Scientist: The target is an Fe-S oxidoreductase from the TACK group, with this sequence: MKCTHCGLCCEETEMLLTNADITALEKLGYPTRSFVHFSKKGTAQLRNNRGTCVFYNTEKRRCKVYKLRPLGCRTYPVIYSEEEGIVRDDLCPEKNTVSEKEKERKCKQLLKLLKKIDRETRQRIPII

The starting design is a 64-residue minibinder: MKEQIELMLKLIEKYKSPDELKREASKYFKEVKENPSGELIIYLEDGSFFRYDIEEGTLLLYLN

Structure prediction before any mutation:
Amino acid sequence: MKCTHCGLCCEETEMLLTNADITALEKLGYPTRSFVHFSKKGTAQLRNNRGTCVFYNTEKRRCKVYKLRPLGCRTYPVIYSEEEGIVRDDLCPEKNTVSEKEKERKCKQLLKLLKKIDRETRQRIPII
Amino acid sequence: MKEQIELMLKLIEKYKSPDELKREASKYFKEVKENPSGELIIYLEDGSFFRYDIEEGTLLLYLN
């Protein structure tokens, strides 16, 4: 894929994070609650700031953590739609630079990611 | 596990300062760390841990 860093996929992000995603970003020096919100159900969701992912620098038109971006961001533009299954996201202007071989690889990674998110969500138990 | 949850809740109720809570929890749990956000990470012997956000008042348990 040839990413132009347009930032469209970072608008109103609903990206769910694995524990490994969180740890990697913490090691870069980002405070945990600055970039993740933990729901009452145990999900870990990437935060937005004024409608766009906290890591997207709109002035520089680039993700501040592109090389270490969460797994869900690395499978993009391959996404899961309940209506259509695994597809290339039409929002991405460079979706057609993703070959069928790369799509298949990202599909496998996406399916593993979804299982990992589900498992880790169940392991996070809200107490108060 | 139930006993450890109850202990953690009692410590949270009694000790409102991050420094006091960290010091007191360290007496009863395997290890207590503070992350860059100021949350306390309280490790149990089985590899499970609590994550406590003092500012929001949220306590999560991460099962091993």
């Amino acid at each position: 894929m040839k990413c132009t860093h347009c930032g469209l996929c970072c608008e109103e992000t609903e990206m769910l994070l694995t524990n490994a995603d969180i740890t990697a970003l913490e090691k870069l020096g980002y405070p945990t609650r600055s970039f993740v919100h933990f729901s009452k159900k145990g999900t870990a969701q990437l935060r937005n700031n004024r409608g766009t992912c906290v890591f997207y620098n709109t002035e520089k038109r680039r993700c501040k953590v592109y090389k270490l971006r969460p797994l869900g961001c690395r499978t993009y533009p391959v996404i899961y739609s309940e209506e259509e299954g695994i597809v290339r996201d039409d929002l991405c202007p460079e979706k057609n630079t993703v070959s069928e071989k790369e799509k298949e690889r990202k599909c496998k990674q996406l399916l593993k990611l979804l299982k990992k998110i589900d498992r880790e969500t169940r392991q996070r138990i809200p107490i108060i | 596990m139930k006993e450890q949850i109850e202990l953690m809740l009692k410590l949270i109720e009694k000790y409102k300062s991050p420094d006091e809570l960290k010091r007191e929890a360290s007496k009863y749990f395997k290890e207590v760390k503070e992350n860059p956000s100021g949350e306390l990470i309280i490790y149990l012997e089985d590899g499970s841990f609590f994550r406590y956000d003092i500012e929001e008042g949220t306590l999560l348990l991460y099962l091993n």

Which part of the target are we looking at?

Colleague: The site includes the target's helical residues N19, E26, T32, R33, R122 and Q123, loop residue P31, and strand residues F38 and R124 through I128. Every structure and binding outcome here is computed, and none is measured. The starting design has no reliably predicted position on the target.

Scientist: The first step is P36Y, in a binder loop. What happens?

Colleague: The design is less likely to bind, by the model. Tyrosine replaces a rigid proline with a large aromatic side chain, but neither version docks convincingly, so contacts offer no explanation.

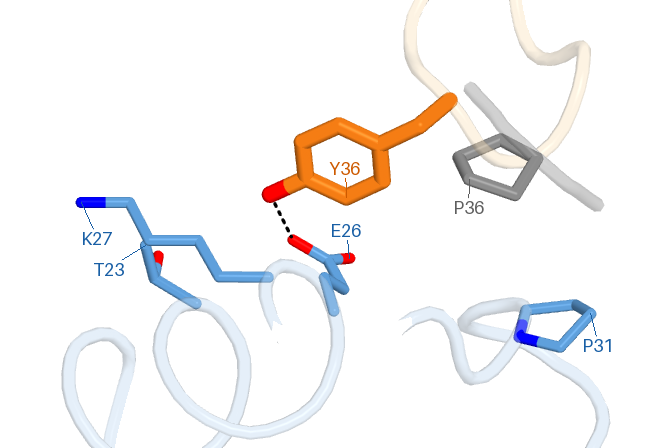
Binder mutation P36Y, with the old side chain in gray, the new one in orange, and target T23, E26, K27 and P31 in blue. The close-ups each come from a single predicted structure, whose polar contacts are dashed; the description keeps to bonds found in a majority of the models.

Scientist: What about S37D/L63P, both in loops?

Colleague: The predicted effect is negative. The pair adds a charge and restricts the backbone, but the binder's placement stays uncertain, and neither mutation can be singled out.

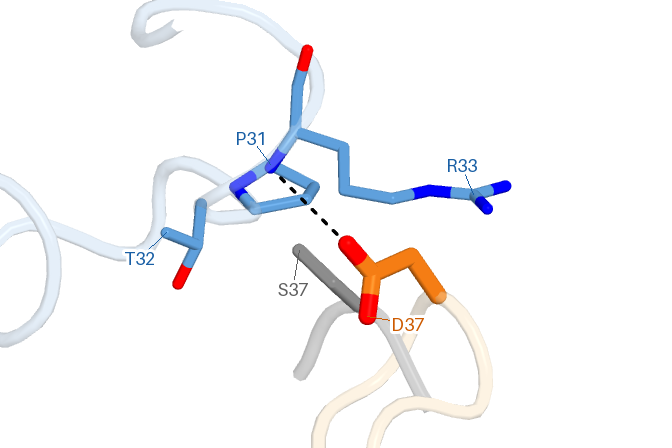
S37D beside target P31, T32 and R33.

Scientist: And I5L/D53E, in the first helix and third strand?

Colleague: That is disfavored by the calculation. Both mutations are conservative, and there is no dependable interface to interpret. The starting design remains the running best.

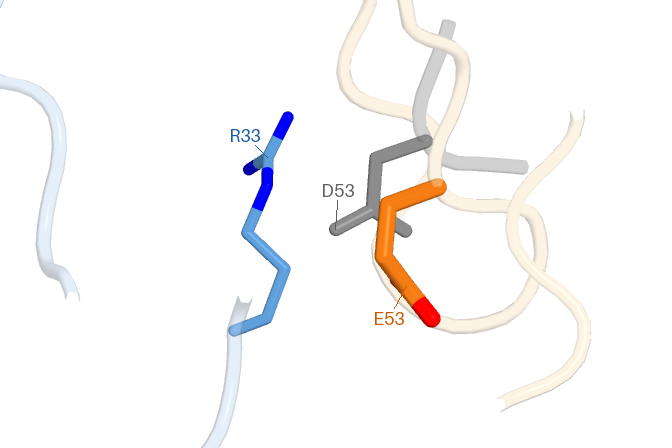
D53E with target R33.

Scientist: How does G57M/L60I, in the fourth strand, fare?

Colleague: Predicted affinity increases, and this becomes the running best. The binder now takes a well-defined position, with I60 resting against target F38 and R124, while M57 only grazes target I128. Isoleucine suits a strand, and replacing glycine reduces flexibility, so either mutation could help organize this edge of the binder.

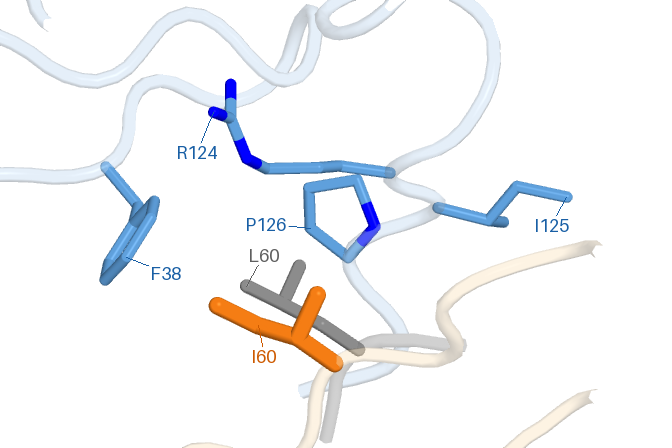
L60I among target F38, R124, I125 and P126.

Scientist: With those carried forward, what does S37D/E39Q do?

Colleague: It is computed to be unfavorable. Binder S37 lies against target P31, and its backbone hydrogen-bonds to target R33. D37 keeps the P31 contact but bonds to the side chain and backbone of target T32 instead. In the second strand, Q39 retains the bond E39 makes to T32 and removes a negative charge near target E26. That looks helpful, so perhaps the cost lies in the altered loop, though the pair cannot establish it.

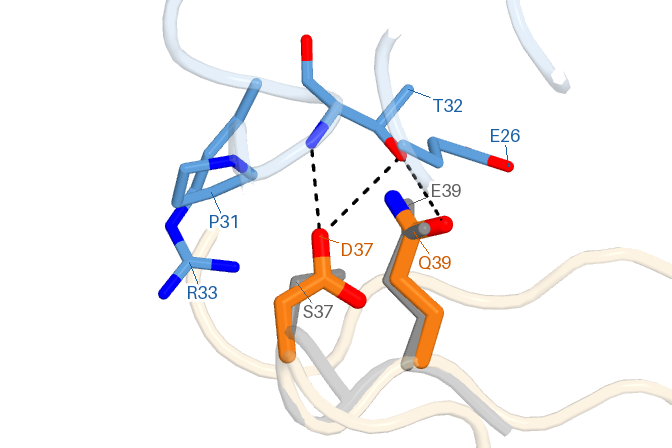
S37D/E39Q facing target E26, P31, T32 and R33.

Scientist: What about L63V, near the binder's C terminus?

Colleague: Predicted affinity decreases. Both residues pair their backbone with that of target Q123 and touch target I125. The shorter valine may fit less well in this design, but the contacts show no difference.

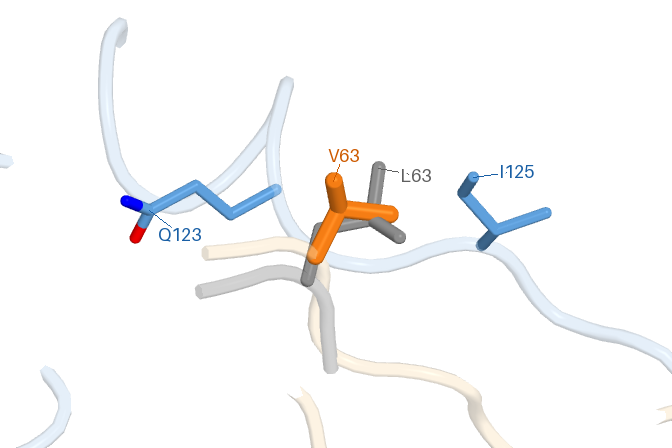
L63V next to target Q123 and I125.

Scientist: And S37D/L63E?

Colleague: The design is far less likely to bind, by the model. Where S37 meets target P31 and R33, and L63 meets target Q123 and I125, the mutant has no reliable placement at all. A charged glutamate beside hydrophobic I125 is a plausible cause, although D37 may contribute.

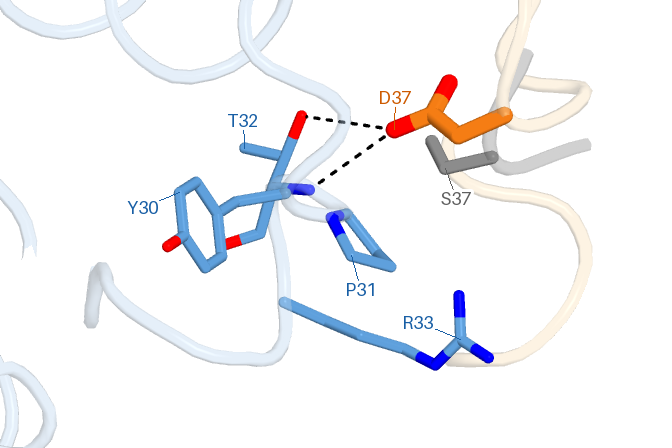
S37D near target Y30, P31, T32 and R33.

Scientist: What comes of the loop mutations S37E/E56I?

Colleague: The calculation disfavors them. E37 still touches target P31 but lacks serine's backbone bond to target R33, and binder E39 loses its bond to target T32. I56 lies against R33, as E56 does. The lost bonds suggest trouble around position 37, without isolating it.

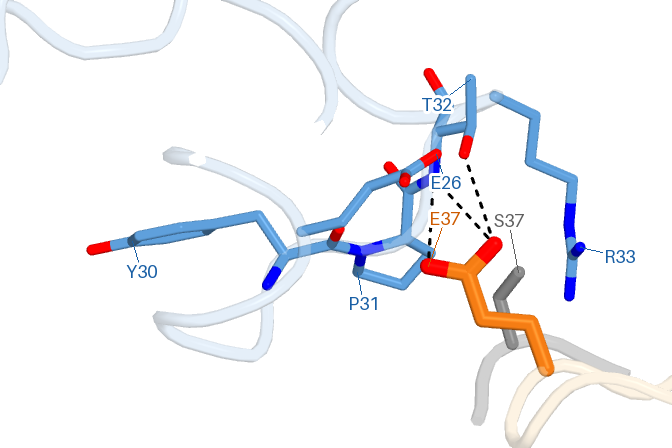
S37E with target E26, Y30, P31, T32 and R33.

Scientist: How does P36Y behave on the present running best?

Colleague: Its predicted effect is negative. Binder P36 has no lasting contact with the target, yet with tyrosine the whole docking becomes uncertain. Proline may help shape the loop in this background.

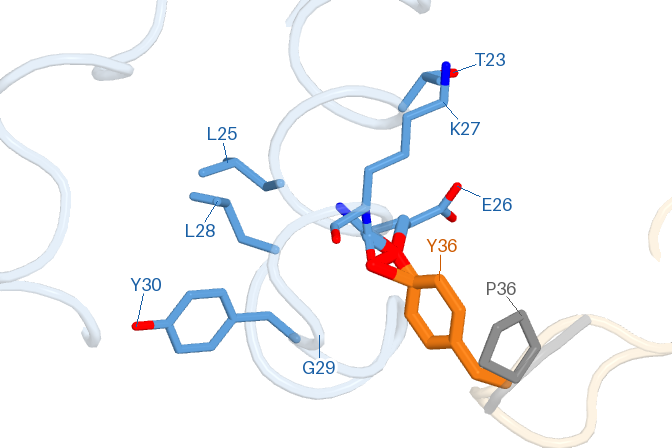
P36Y alongside target T23 and L25 through Y30.

Scientist: The next step is E55I, in the loop before the fourth strand. What is the result?

Colleague: It is computed to be favorable and joins the running best. Binder E55 forms a salt bridge with target R33, whereas I55 has no consistent partner here. Binder L61 also loses its packing against target I125. These losses do not explain the gain, but they show that a modelled salt bridge can be dispensable.

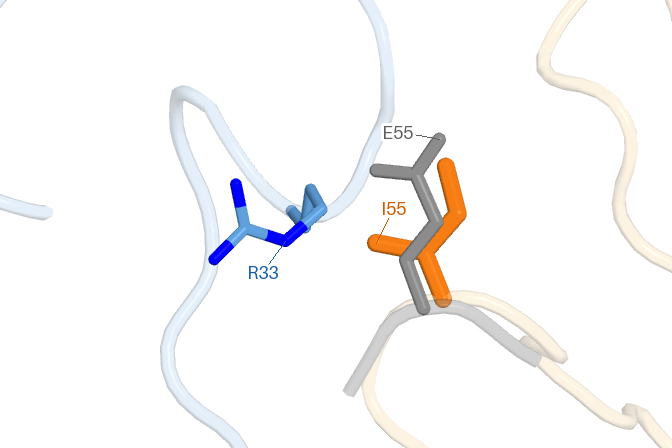
E55I and target R33.

Scientist: What does I5V do in the first helix?

Colleague: Predicted affinity is about the same, so I5 stays. Both side chains reach target I127, suggesting that this hydrophobic contact tolerates a slightly smaller residue.

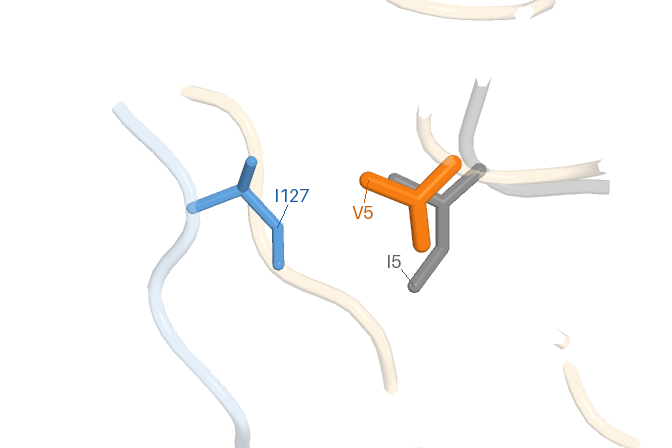
I5V beside target I127.

Scientist: And P36Y/L63V together?

Colleague: The combination is disfavored by the calculation. Y36 now reaches target E26 and K27, which proline does not. V63 keeps leucine's contacts with target Q123 and I125 and adds a backbone hydrogen bond to Q123. Binder L61 regains I125, and binder Y62 settles against Q123. The richer interface does not account for the outcome, and neither mutation is kept.

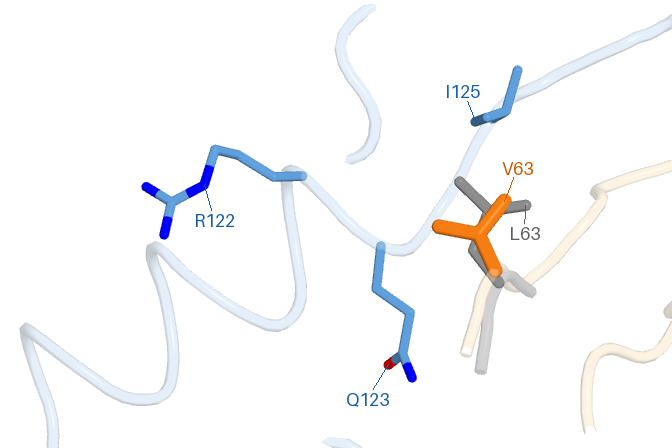
L63V with target R122, Q123 and I125.

Scientist: What about E56I/T58S, where the loop enters the fourth strand?

Colleague: This design is more likely to bind, by the model, and becomes the running best. Locally little changes: position 56 still lies against target R33, and position 58 only brushes target I128. Farther along, binder I60 gains contact with target P126, Y62 meets target Q123, and the L63 backbone makes an additional bond to Q123. The strand may be seating more closely. Neither mutation appears alone, and E56I also belongs to the disfavored pair with S37E, so the credit goes to the combination.

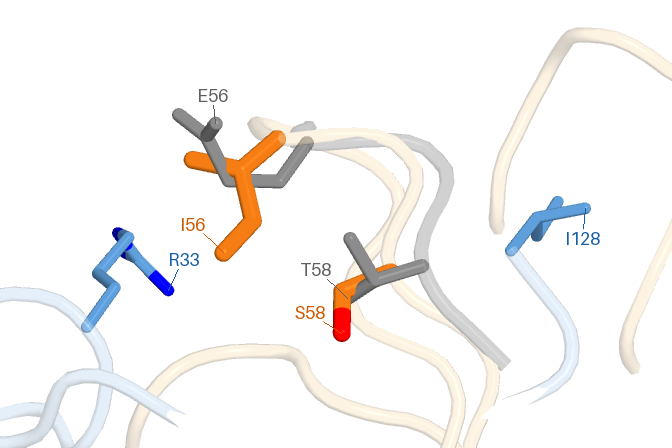
E56I/T58S with target R33 and I128.

Scientist: From there, how does P18Q/P36Y do?

Colleague: The predicted effect is roughly neutral, and the running best stands. Position 18, in the second helix, makes no persistent target contact either way. Y36 leans on target E26 and K27, while binder S37 trades its backbone bond to target R33 for bonds to target T32. The gains and the loss may offset each other.

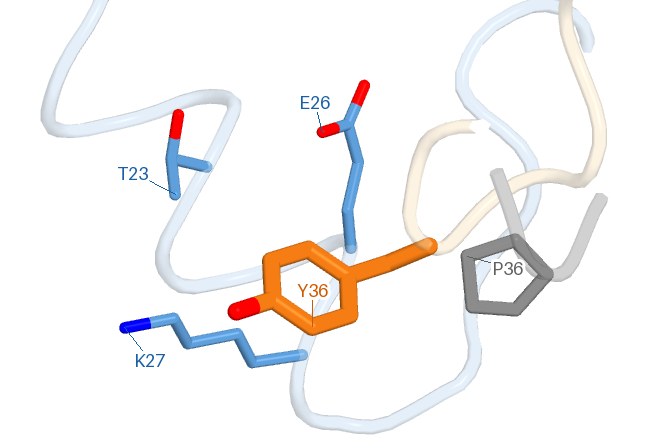
P36Y near target T23, E26 and K27.

Scientist: What happens with I60V, in the fourth strand?

Colleague: Predicted affinity decreases sharply. Valine still touches target F38, R124 and P126, but binder Y62 loses its contact with target Q123, and L63 loses its additional bond there. Valine is just one methylene group smaller and also suits a strand, so the likely inference is that isoleucine's extra bulk fills this patch and helps position the residues beyond it.

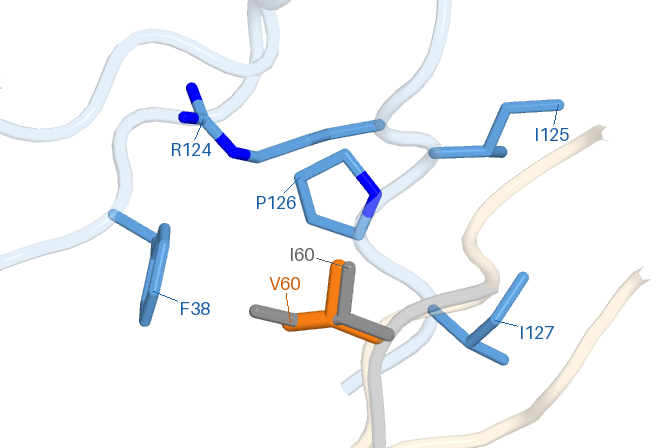
I60V among target F38 and R124 through I127.

Scientist: And S17N/L63V?

Colleague: The calculation has no clear preference, so the pair is not adopted. Neither serine nor asparagine at loop position 17 steadily engages the target. V63 retains the backbone pairing with target Q123 and the contact with target I125, giving up only the additional Q123 bond.

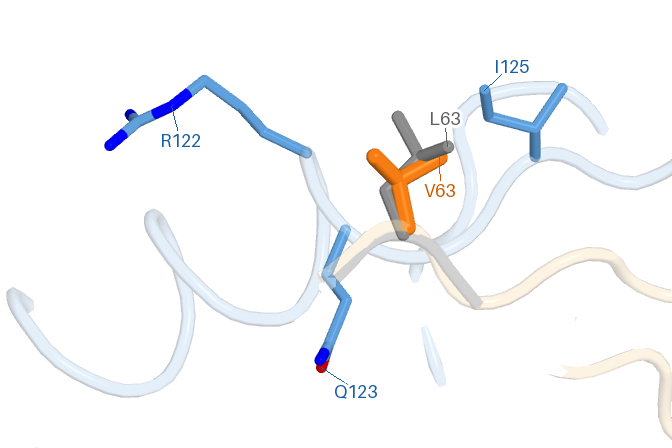
L63V facing target R122, Q123 and I125.

Scientist: What does L63V do alone on this background?

Colleague: Predicted affinity is essentially unchanged, and L63 stays. Again the Q123 backbone pairing and I125 contact persist while the additional bond goes. The same mutation is computed to be unfavorable before E55I and E56I/T58S are present, so its cost appears to depend on the surrounding design.

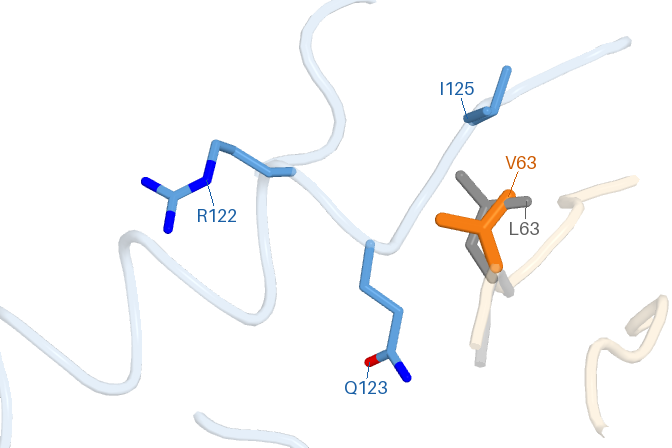
L63V beside target R122, Q123 and I125.

Scientist: How about E39D, in the second strand?

Colleague: The design is about as likely to bind, by the model, and E39 is retained. The shorter aspartate loses the hydrogen bond to target T32 and remains near the like charge of target E26. That bond seems to contribute little here.

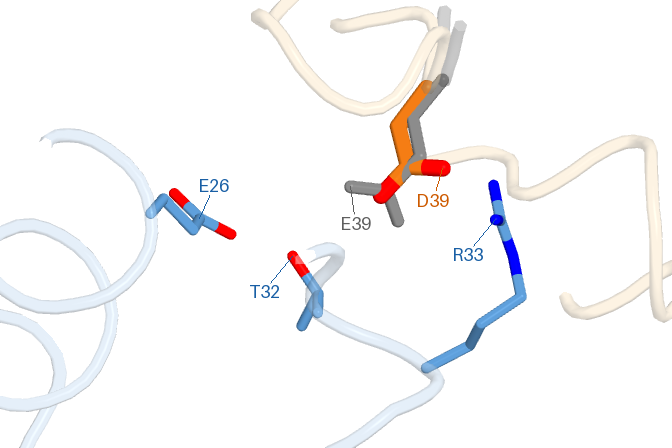
E39D with target E26, T32 and R33.

Scientist: Which design is best overall?

Colleague: The one carrying E55I/E56I/G57M/T58S/L60I. By the model, it is far more likely to bind than the start, and its interface is confidently predicted. Its sequence is: MKEQIELMLKLIEKYKSPDELKREASKYFKEVKENPSGELIIYLEDGSFFRYDIIIMSLILYLN

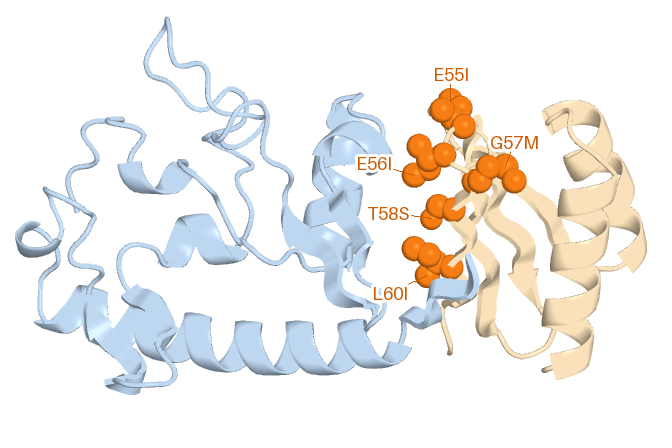
The whole final complex, with the target in pale blue, the binder in pale orange, and side chains that differ from the start as orange spheres.

Scientist: So what does this target want from a binder?

Colleague: The predictions favor a binder strand that pairs with the target's C-terminal segment. Backbone hydrogen bonds join binder L59 to target I127 and I128, L61 to target I125, and L63 to target Q123. The clearest side-chain preference is isoleucine at 60, against target F38, R124 and P126. Nonpolar residues cover the rest of the segment: binder I5, L9 and L59 gather around target I127, the leucines also reach I128, and L63 covers I125. Binder Y62 lies along target Q123 and R124. Valine is tolerated at 5 and, in the final background, at 63.

Around target R33, the favored design has isoleucines at 55 and 56, both touching that arginine in the final prediction, while binder D53 supplies a salt bridge to it. Binder R51 forms a salt bridge with target E26 and bonds to T32, though no mutation probes its importance. A small, neutral serine at 37 sits against target P31, and either glutamate or aspartate serves at 39.

The predictions argue most clearly against shrinking I60 to valine. They also disfavor every design with an acidic residue at 37, or proline or glutamate at 63, although those appear only alongside other mutations. Tyrosine at 36 brings no predicted gain in any design, even where it adds contacts.